Researcher: The target is the ribonuclease P protein component from an Actinomycetes bacterium: MPTSSLAPGRVRPVLRLRRSADIRAVLRRGRRRSGARVQVFVADGPEQASDQGVRVAFVAGRRVGGAVARNRAKRLMREAWRSLDVAEGSLDLVVMALPRAADGDMSVVRGDLVGCLSALDMKARSSAAFEFPA

The starting design is a 67-residue minibinder: SDDEIDDLLKSIFYEVRSEHPGWSNEDMEDEVHRRFKERNPGIESDEILEAFSGAATSRFYEAALAQ

The predicted pose of the binder on its target:
Amino acid sequence: MPTSSLAPGRVRPVLRLRRSADIRAVLRRGRRRSGARVQVFVADGPEQASDQGVRVAFVAGRRVGGAVARNRAKRLMREAWRSLDVAEGSLDLVVMALPRAADGDMSVVRGDLVGCLSALDMKARSSAAFEFPA
Amino acid sequence: SDDEIDDLLKSIFYEVRSEHPGWSNEDMEDEVHRRFKERNPGIESDEILEAFSGAATSRFYEAALAQ
């Protein structure tokens, strides 16, 4: 085992969608799918930023509750996303919390996220590094 | 309320369109976002983004911009 941290080859850095205008474009023009605790919006990424994979933003507004609930919802969505290996081309994704996003745990949020991605014709697999070895 | 946020977004959109009828949809949308933040300084960015994602607001913008 490495002497510092686990370094699995299947867990990829999360590419973030950061500019407000880019996030708004996904929200306005993207295809959308809602689960029980999250919504997913997806649009094609820009040609100039299409060097590998999916950029993602996590949004938790007032429907979720106060600051503590919103921060928990965003953490759960990030952890759920990080636990998945999504092999897609250049796409921009927004994961938005629904009112009950903070009530569940990462497993429930991940299930919703996978369901939404599947309905949007995106392939998502559990990261091999996230699953525990026997 | 959600209705109040939707009404304010629609009101700001009409202001921007009236003042800048030749702007692209992107430019109008950017200015709507800017004015919304200006007028609601206590609202976090995620709350504004959530409002933009609302089905009524999205349909309004699509219909208004298609005309």

How does it sit?

Modeller: Every structure and outcome here is predicted, not measured. Binder helix 3 lays L49 against target I23 and V59, and S53 against L27 and M96. Its D46 and E50 hydrogen-bond to the target backbone and pair with K74 and R63 respectively. Helix 2 faces target R24 and R28.

Researcher: Suppose we change I to L at position 12, H to W at 33, S to A at 53 and L to Q at 65. Is the binder poorer?

Modeller: Yes, it is predicted to be poorer, with no reliable placement. Binder H33 hydrogen-bonds to target S20 and R24, where tryptophan may fit badly, but no change is isolated.

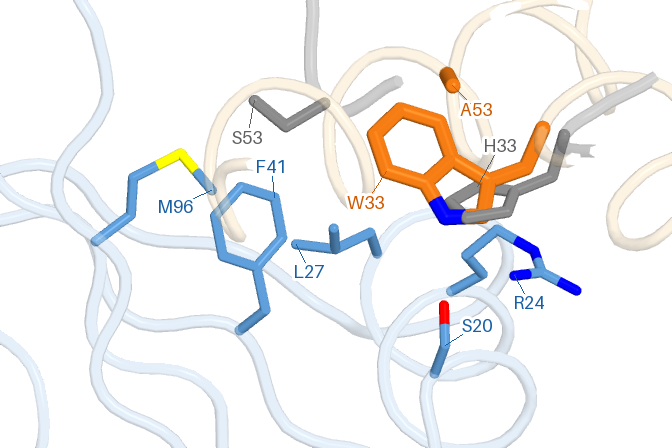
S to A at 53 and H to W at 33, overlaid on the earlier pose near target R24 and L27, with old side chains gray, new ones orange and target residues blue. Here and below, any dashes link polar atoms that lie close in one sampled model; the text counts only contacts that most of the models share.

Researcher: Imagine E to V at position 29, H to Y at 33, L to V at 49 and L to R at 65. How does affinity compare?

Modeller: Predicted affinity is lower, and the pose uncertain. Valine cannot keep binder E29's salt bridge to target R28, and at 49 it may fall short of target I23 and V59.

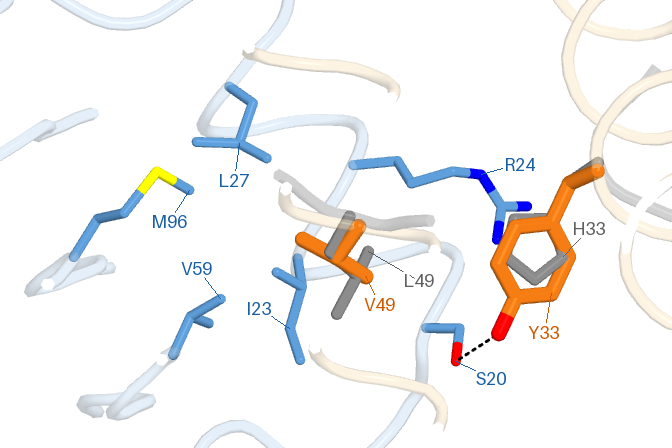
L to V at 49 and H to Y at 33, near target I23, R24 and V59.

Researcher: Is the effect of E to D at position 44, E to K at 47, L to M at 49 and F to L at 52 positive, negative or null?

Modeller: Strongly negative for predicted binding, with no clear pose. Binder E47 lies against target R62, which could repel lysine, while shortening E44 may weaken its pairing with target R70.

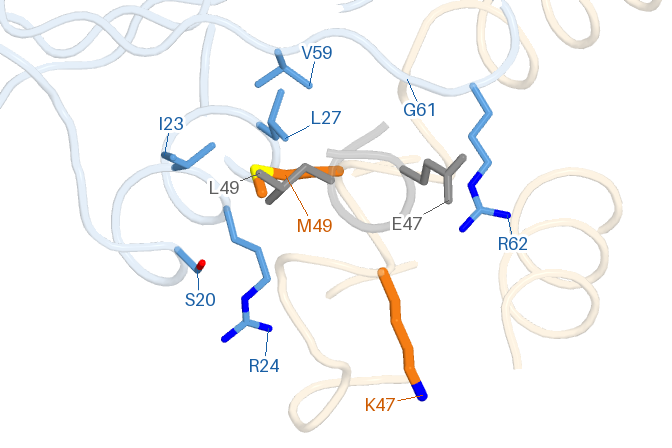
L to M at 49 and E to K at 47, near target I23, V59 and R62.

Researcher: What do E to Q at position 44, L to V at 49, E to R at 50 and Y to K at 61 do to affinity?

Modeller: They lower it sharply in the prediction, leaving placement unresolved. The acids pairing with target R70 and R63 disappear, and added positive charge probably suits this basic surface poorly.

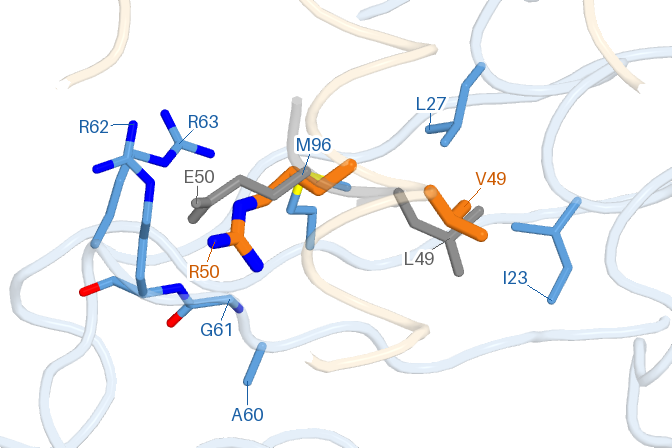
L to V at 49 and E to R at 50, overlaid on the earlier pose near target I23 and R63.

Researcher: Would skipping S to A at position 53 mean missing a better binder?

Modeller: Yes, it is predicted to bind better and becomes the running best. Alanine keeps serine's contacts with target L27 and M96, and binder L49 gains one with R24. Shedding a hydroxyl may suit that nonpolar patch.

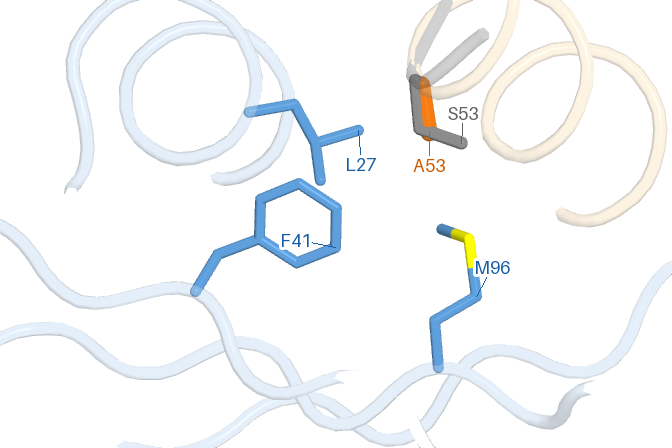
S to A at 53, beside target L27, F41 and M96.

Researcher: Is G to N at position 54 bad news for binding?

Modeller: No, predicted binding improves greatly, and the change carries forward. Glycine has no consistent contact, whereas asparagine hydrogen-bonds to target R63. Binder E29 and T57 also gain contacts with target R24 and F41 respectively. Replacing flexible glycine may steady helix 3 too.

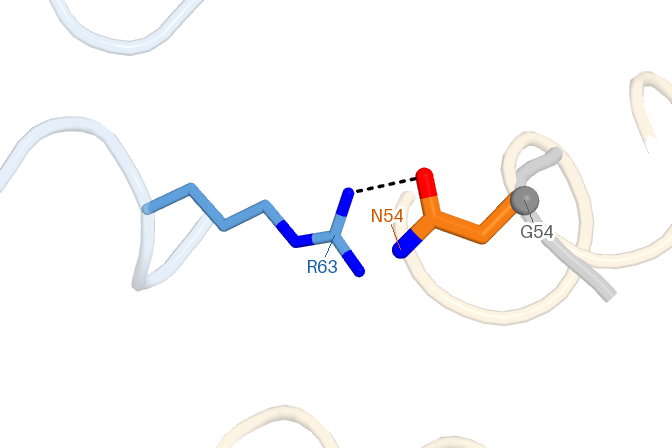
G to N at 54, beside target R63.

Researcher: Suppose we change D to I at position 30, E to P at 50, A to T at 53 and Y to W at 61. Does binding suffer?

Modeller: Yes, it is expected to suffer badly, and no dependable pose emerges. Binder D30's charge, paired with target R24, is gone. Proline may distort helix 3 where E50 grips the backbone of target R62 and R63.

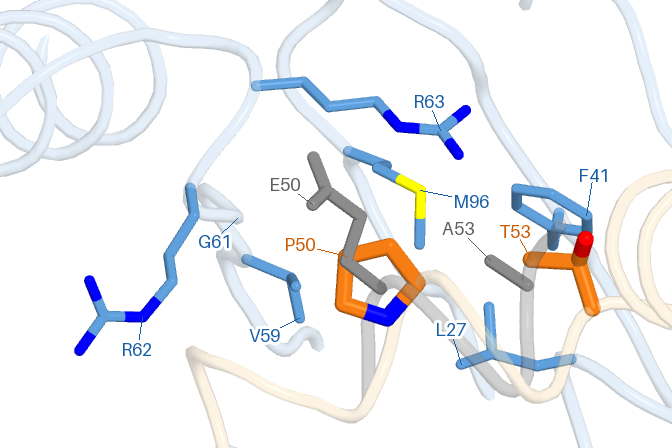
E to P at 50 and A to T at 53, near target L27, R62 and R63.

Researcher: Imagine the running best with N to E at position 25, H to D at 33, D to V at 46 and N to Y at 54. How does it compare?

Modeller: Its computed affinity is far lower, its placement doubtful. Valine cannot reproduce binder D46's bonds to target K74 and the A60 backbone, and N54, which bonds to R63, is replaced too. Either could matter.

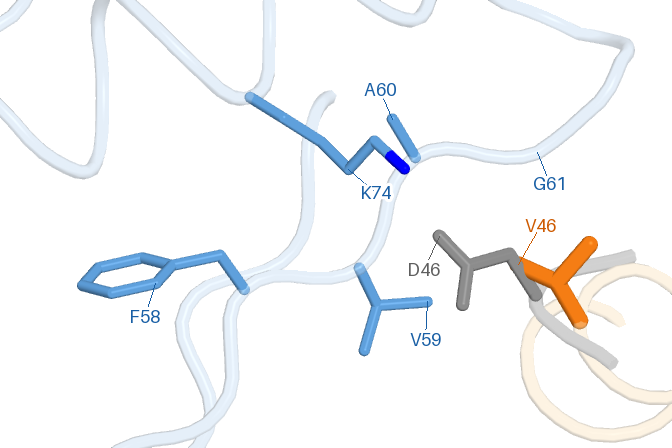
D to V at 46, near target V59, A60 and K74.

Researcher: Are D to F at position 6, E to Y at 29, N to I at 54 and T to L at 57 together positive, negative or null?

Modeller: Strongly negative for modelled affinity. The binder sits differently, with F6 on target R28 and Y29 on R63. Losing the salt bridges from D6 to R63 and E29 to R28 may help unseat it.

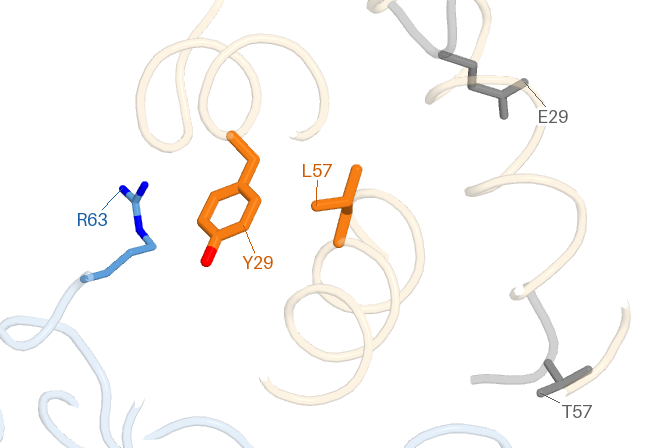
E to Y at 29 and T to L at 57, with target R63 and the old binder overlaid on the new pose.

Researcher: What does Y to E at position 61 do to affinity?

Modeller: It lowers predicted affinity greatly. Tyrosine in binder helix 4 rests against target R28, while glutamate finds no lasting partner. Binder T57 gains a hydrogen bond to target R32 but leaves F41, and E47 and L65 lose contacts. Negative charge alone apparently cannot replace the ring.

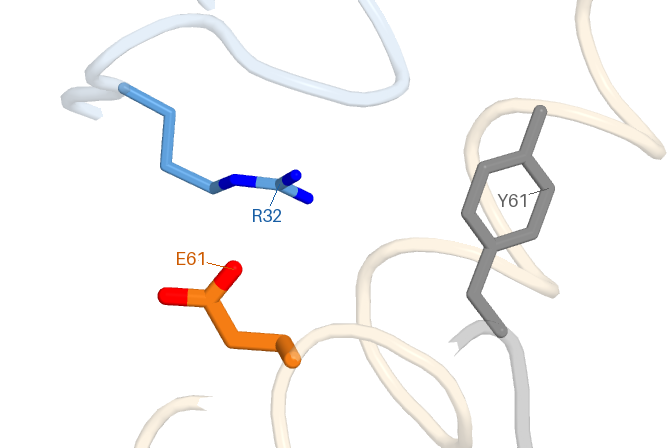
Y to E at 61, with target R32 and the old binder overlaid on the new pose.

Researcher: Would skipping N to P at position 25, H to E at 33, F to L at 36 and F to W at 60 mean missing a better binder?

Modeller: Yes, predicted binding improves, and all four carry forward. Binder E33 hydrogen-bonds to target S20 and, along with E29, pairs with R24, plausibly outweighing contacts lost by I5, T57 and Y61. Binder P25 still touches R28, while L36 and W60 stay off the target. No change earns sole credit.

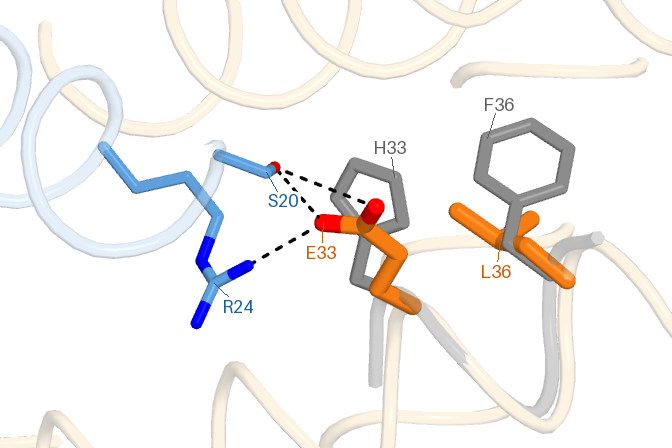
H to E at 33 and F to L at 36, with target S20 and R24.

Researcher: Is A to E at position 63 bad news?

Modeller: It is neither good nor bad for predicted binding, so the running best stays. Neither side chain at this helix 4 position engages the target, though binder E50 gains a hydrogen bond to the target backbone.

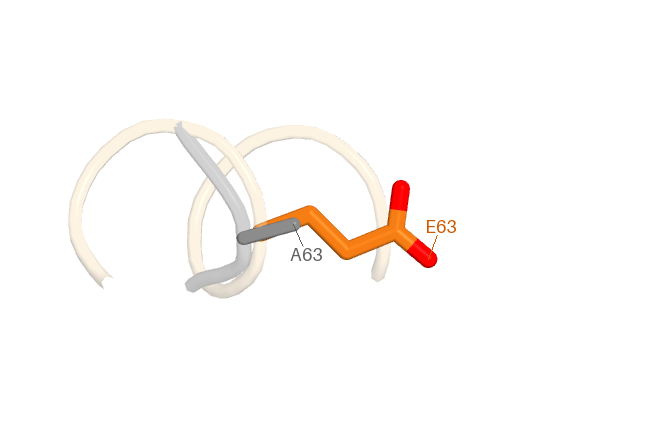
A to E at 63, with no target residue close enough to draw.

Researcher: Suppose we change D to E at position 6, P to Q at 25, E to W at 44 and F to L at 52. Is the binder poorer?

Modeller: Yes, far poorer as modelled. The pose shifts: binder loop position 44 moves from grazing target R70 to lying against R24, and L52 meets S20 and I23 as well as F52's partner, R24. These contacts don't explain the decline.

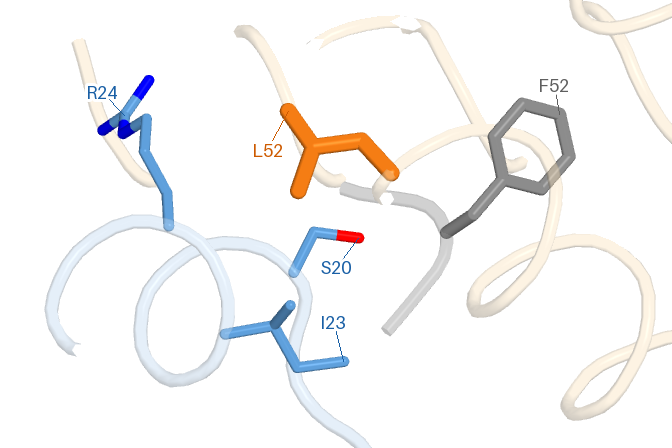
F to L at 52, near target S20, I23 and R24, with the old binder overlaid on the new pose.

Researcher: Imagine only A to S at position 53. How does affinity compare?

Modeller: Predicted affinity is comparable, so alanine stays. Serine keeps target L27 but loses F41 and M96, while binder I5 regains R62. Alanine's earlier advantage seems to depend on the surrounding design.

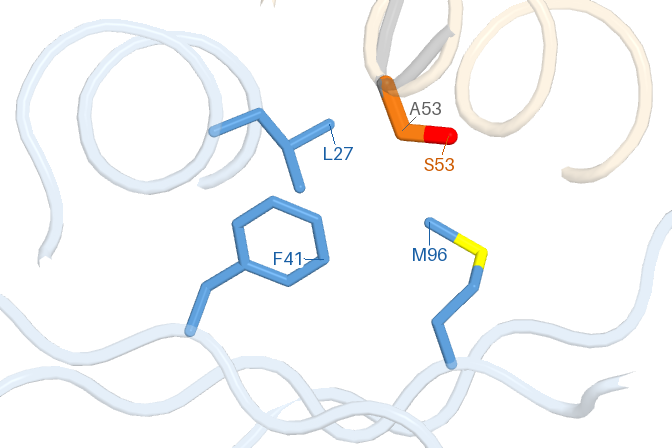
A to S at 53, beside target L27, F41 and M96.

Researcher: Are P to S at position 25, E to W at 33, A to V at 53 and N to L at 54 positive, negative or null?

Modeller: Strongly negative in the prediction, without a trustworthy pose. Tryptophan removes binder E33's pairing with target R24, and valine may crowd the L27 patch. Binder N54 only grazes target R63 by now, so its part is unclear.

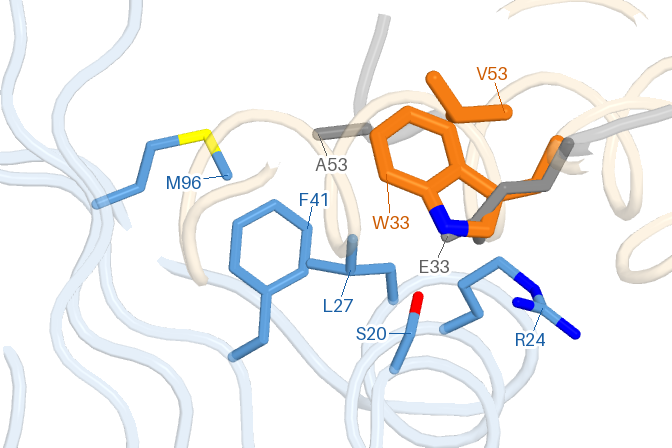
A to V at 53 and E to W at 33, overlaid on the earlier pose near target R24 and L27.

Researcher: What do E to D at position 26, S to I at 45, T to S at 57 and A to V at 64 do to affinity?

Modeller: They raise predicted affinity and carry forward together. Binder D26 forms a salt bridge with target R28, which E26 only brushes, and I45 newly touches S20. Binder S57 loosens from target R32, A53's backbone bonds to it, and Y61 regains R28. V64 has no regular contact. This trial cannot separate their contributions.

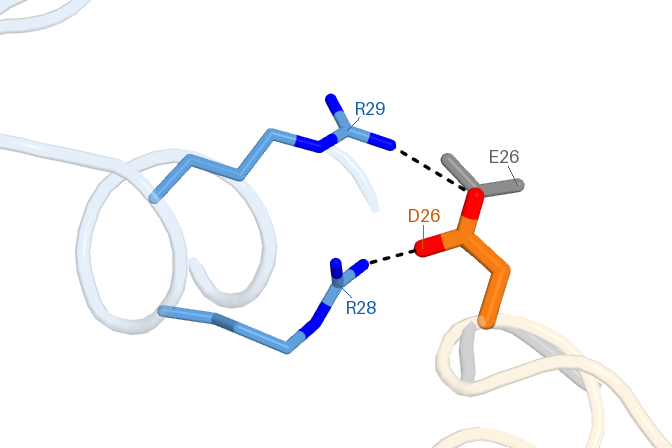
E to D at 26, near target R28 and R29.

Researcher: Which design is best overall?

Modeller: That one, predicted to bind far better than the start, with a confidently modelled interface: SDDEIDDLLKSIFYEVRSEHPGWSPDDMEDEVERRLKERNPGIEIDEILEAFANAASSRWYEAVLAQ

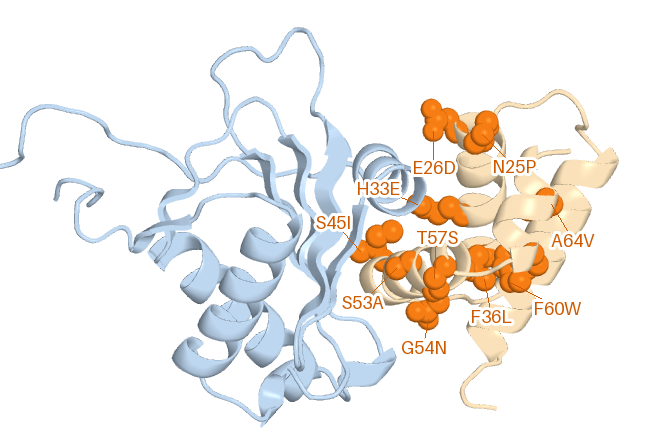
The final complex, with the target pale blue, the binder pale orange and side chains differing from the start as orange spheres.

Researcher: What does this target want from a binder?

Modeller: The predictions favor acids at binder positions 26, 29, 30 and 33, facing target R24 and R28, and at 46 and 50, bonding to the target backbone. They favor L49 and a small residue at 53 on the nonpolar patch, with aromatic F52 and Y61 against arginines. Asparagine beats glycine at 54, although its contact fades. Only positions 53, 54 and 61 in this interface have support from single changes.

They argue against glutamate at 61 and, less certainly because the changes come grouped, against positive charge at 47 or 50, proline within helix 3, and replacing paired acids with hydrophobic side chains.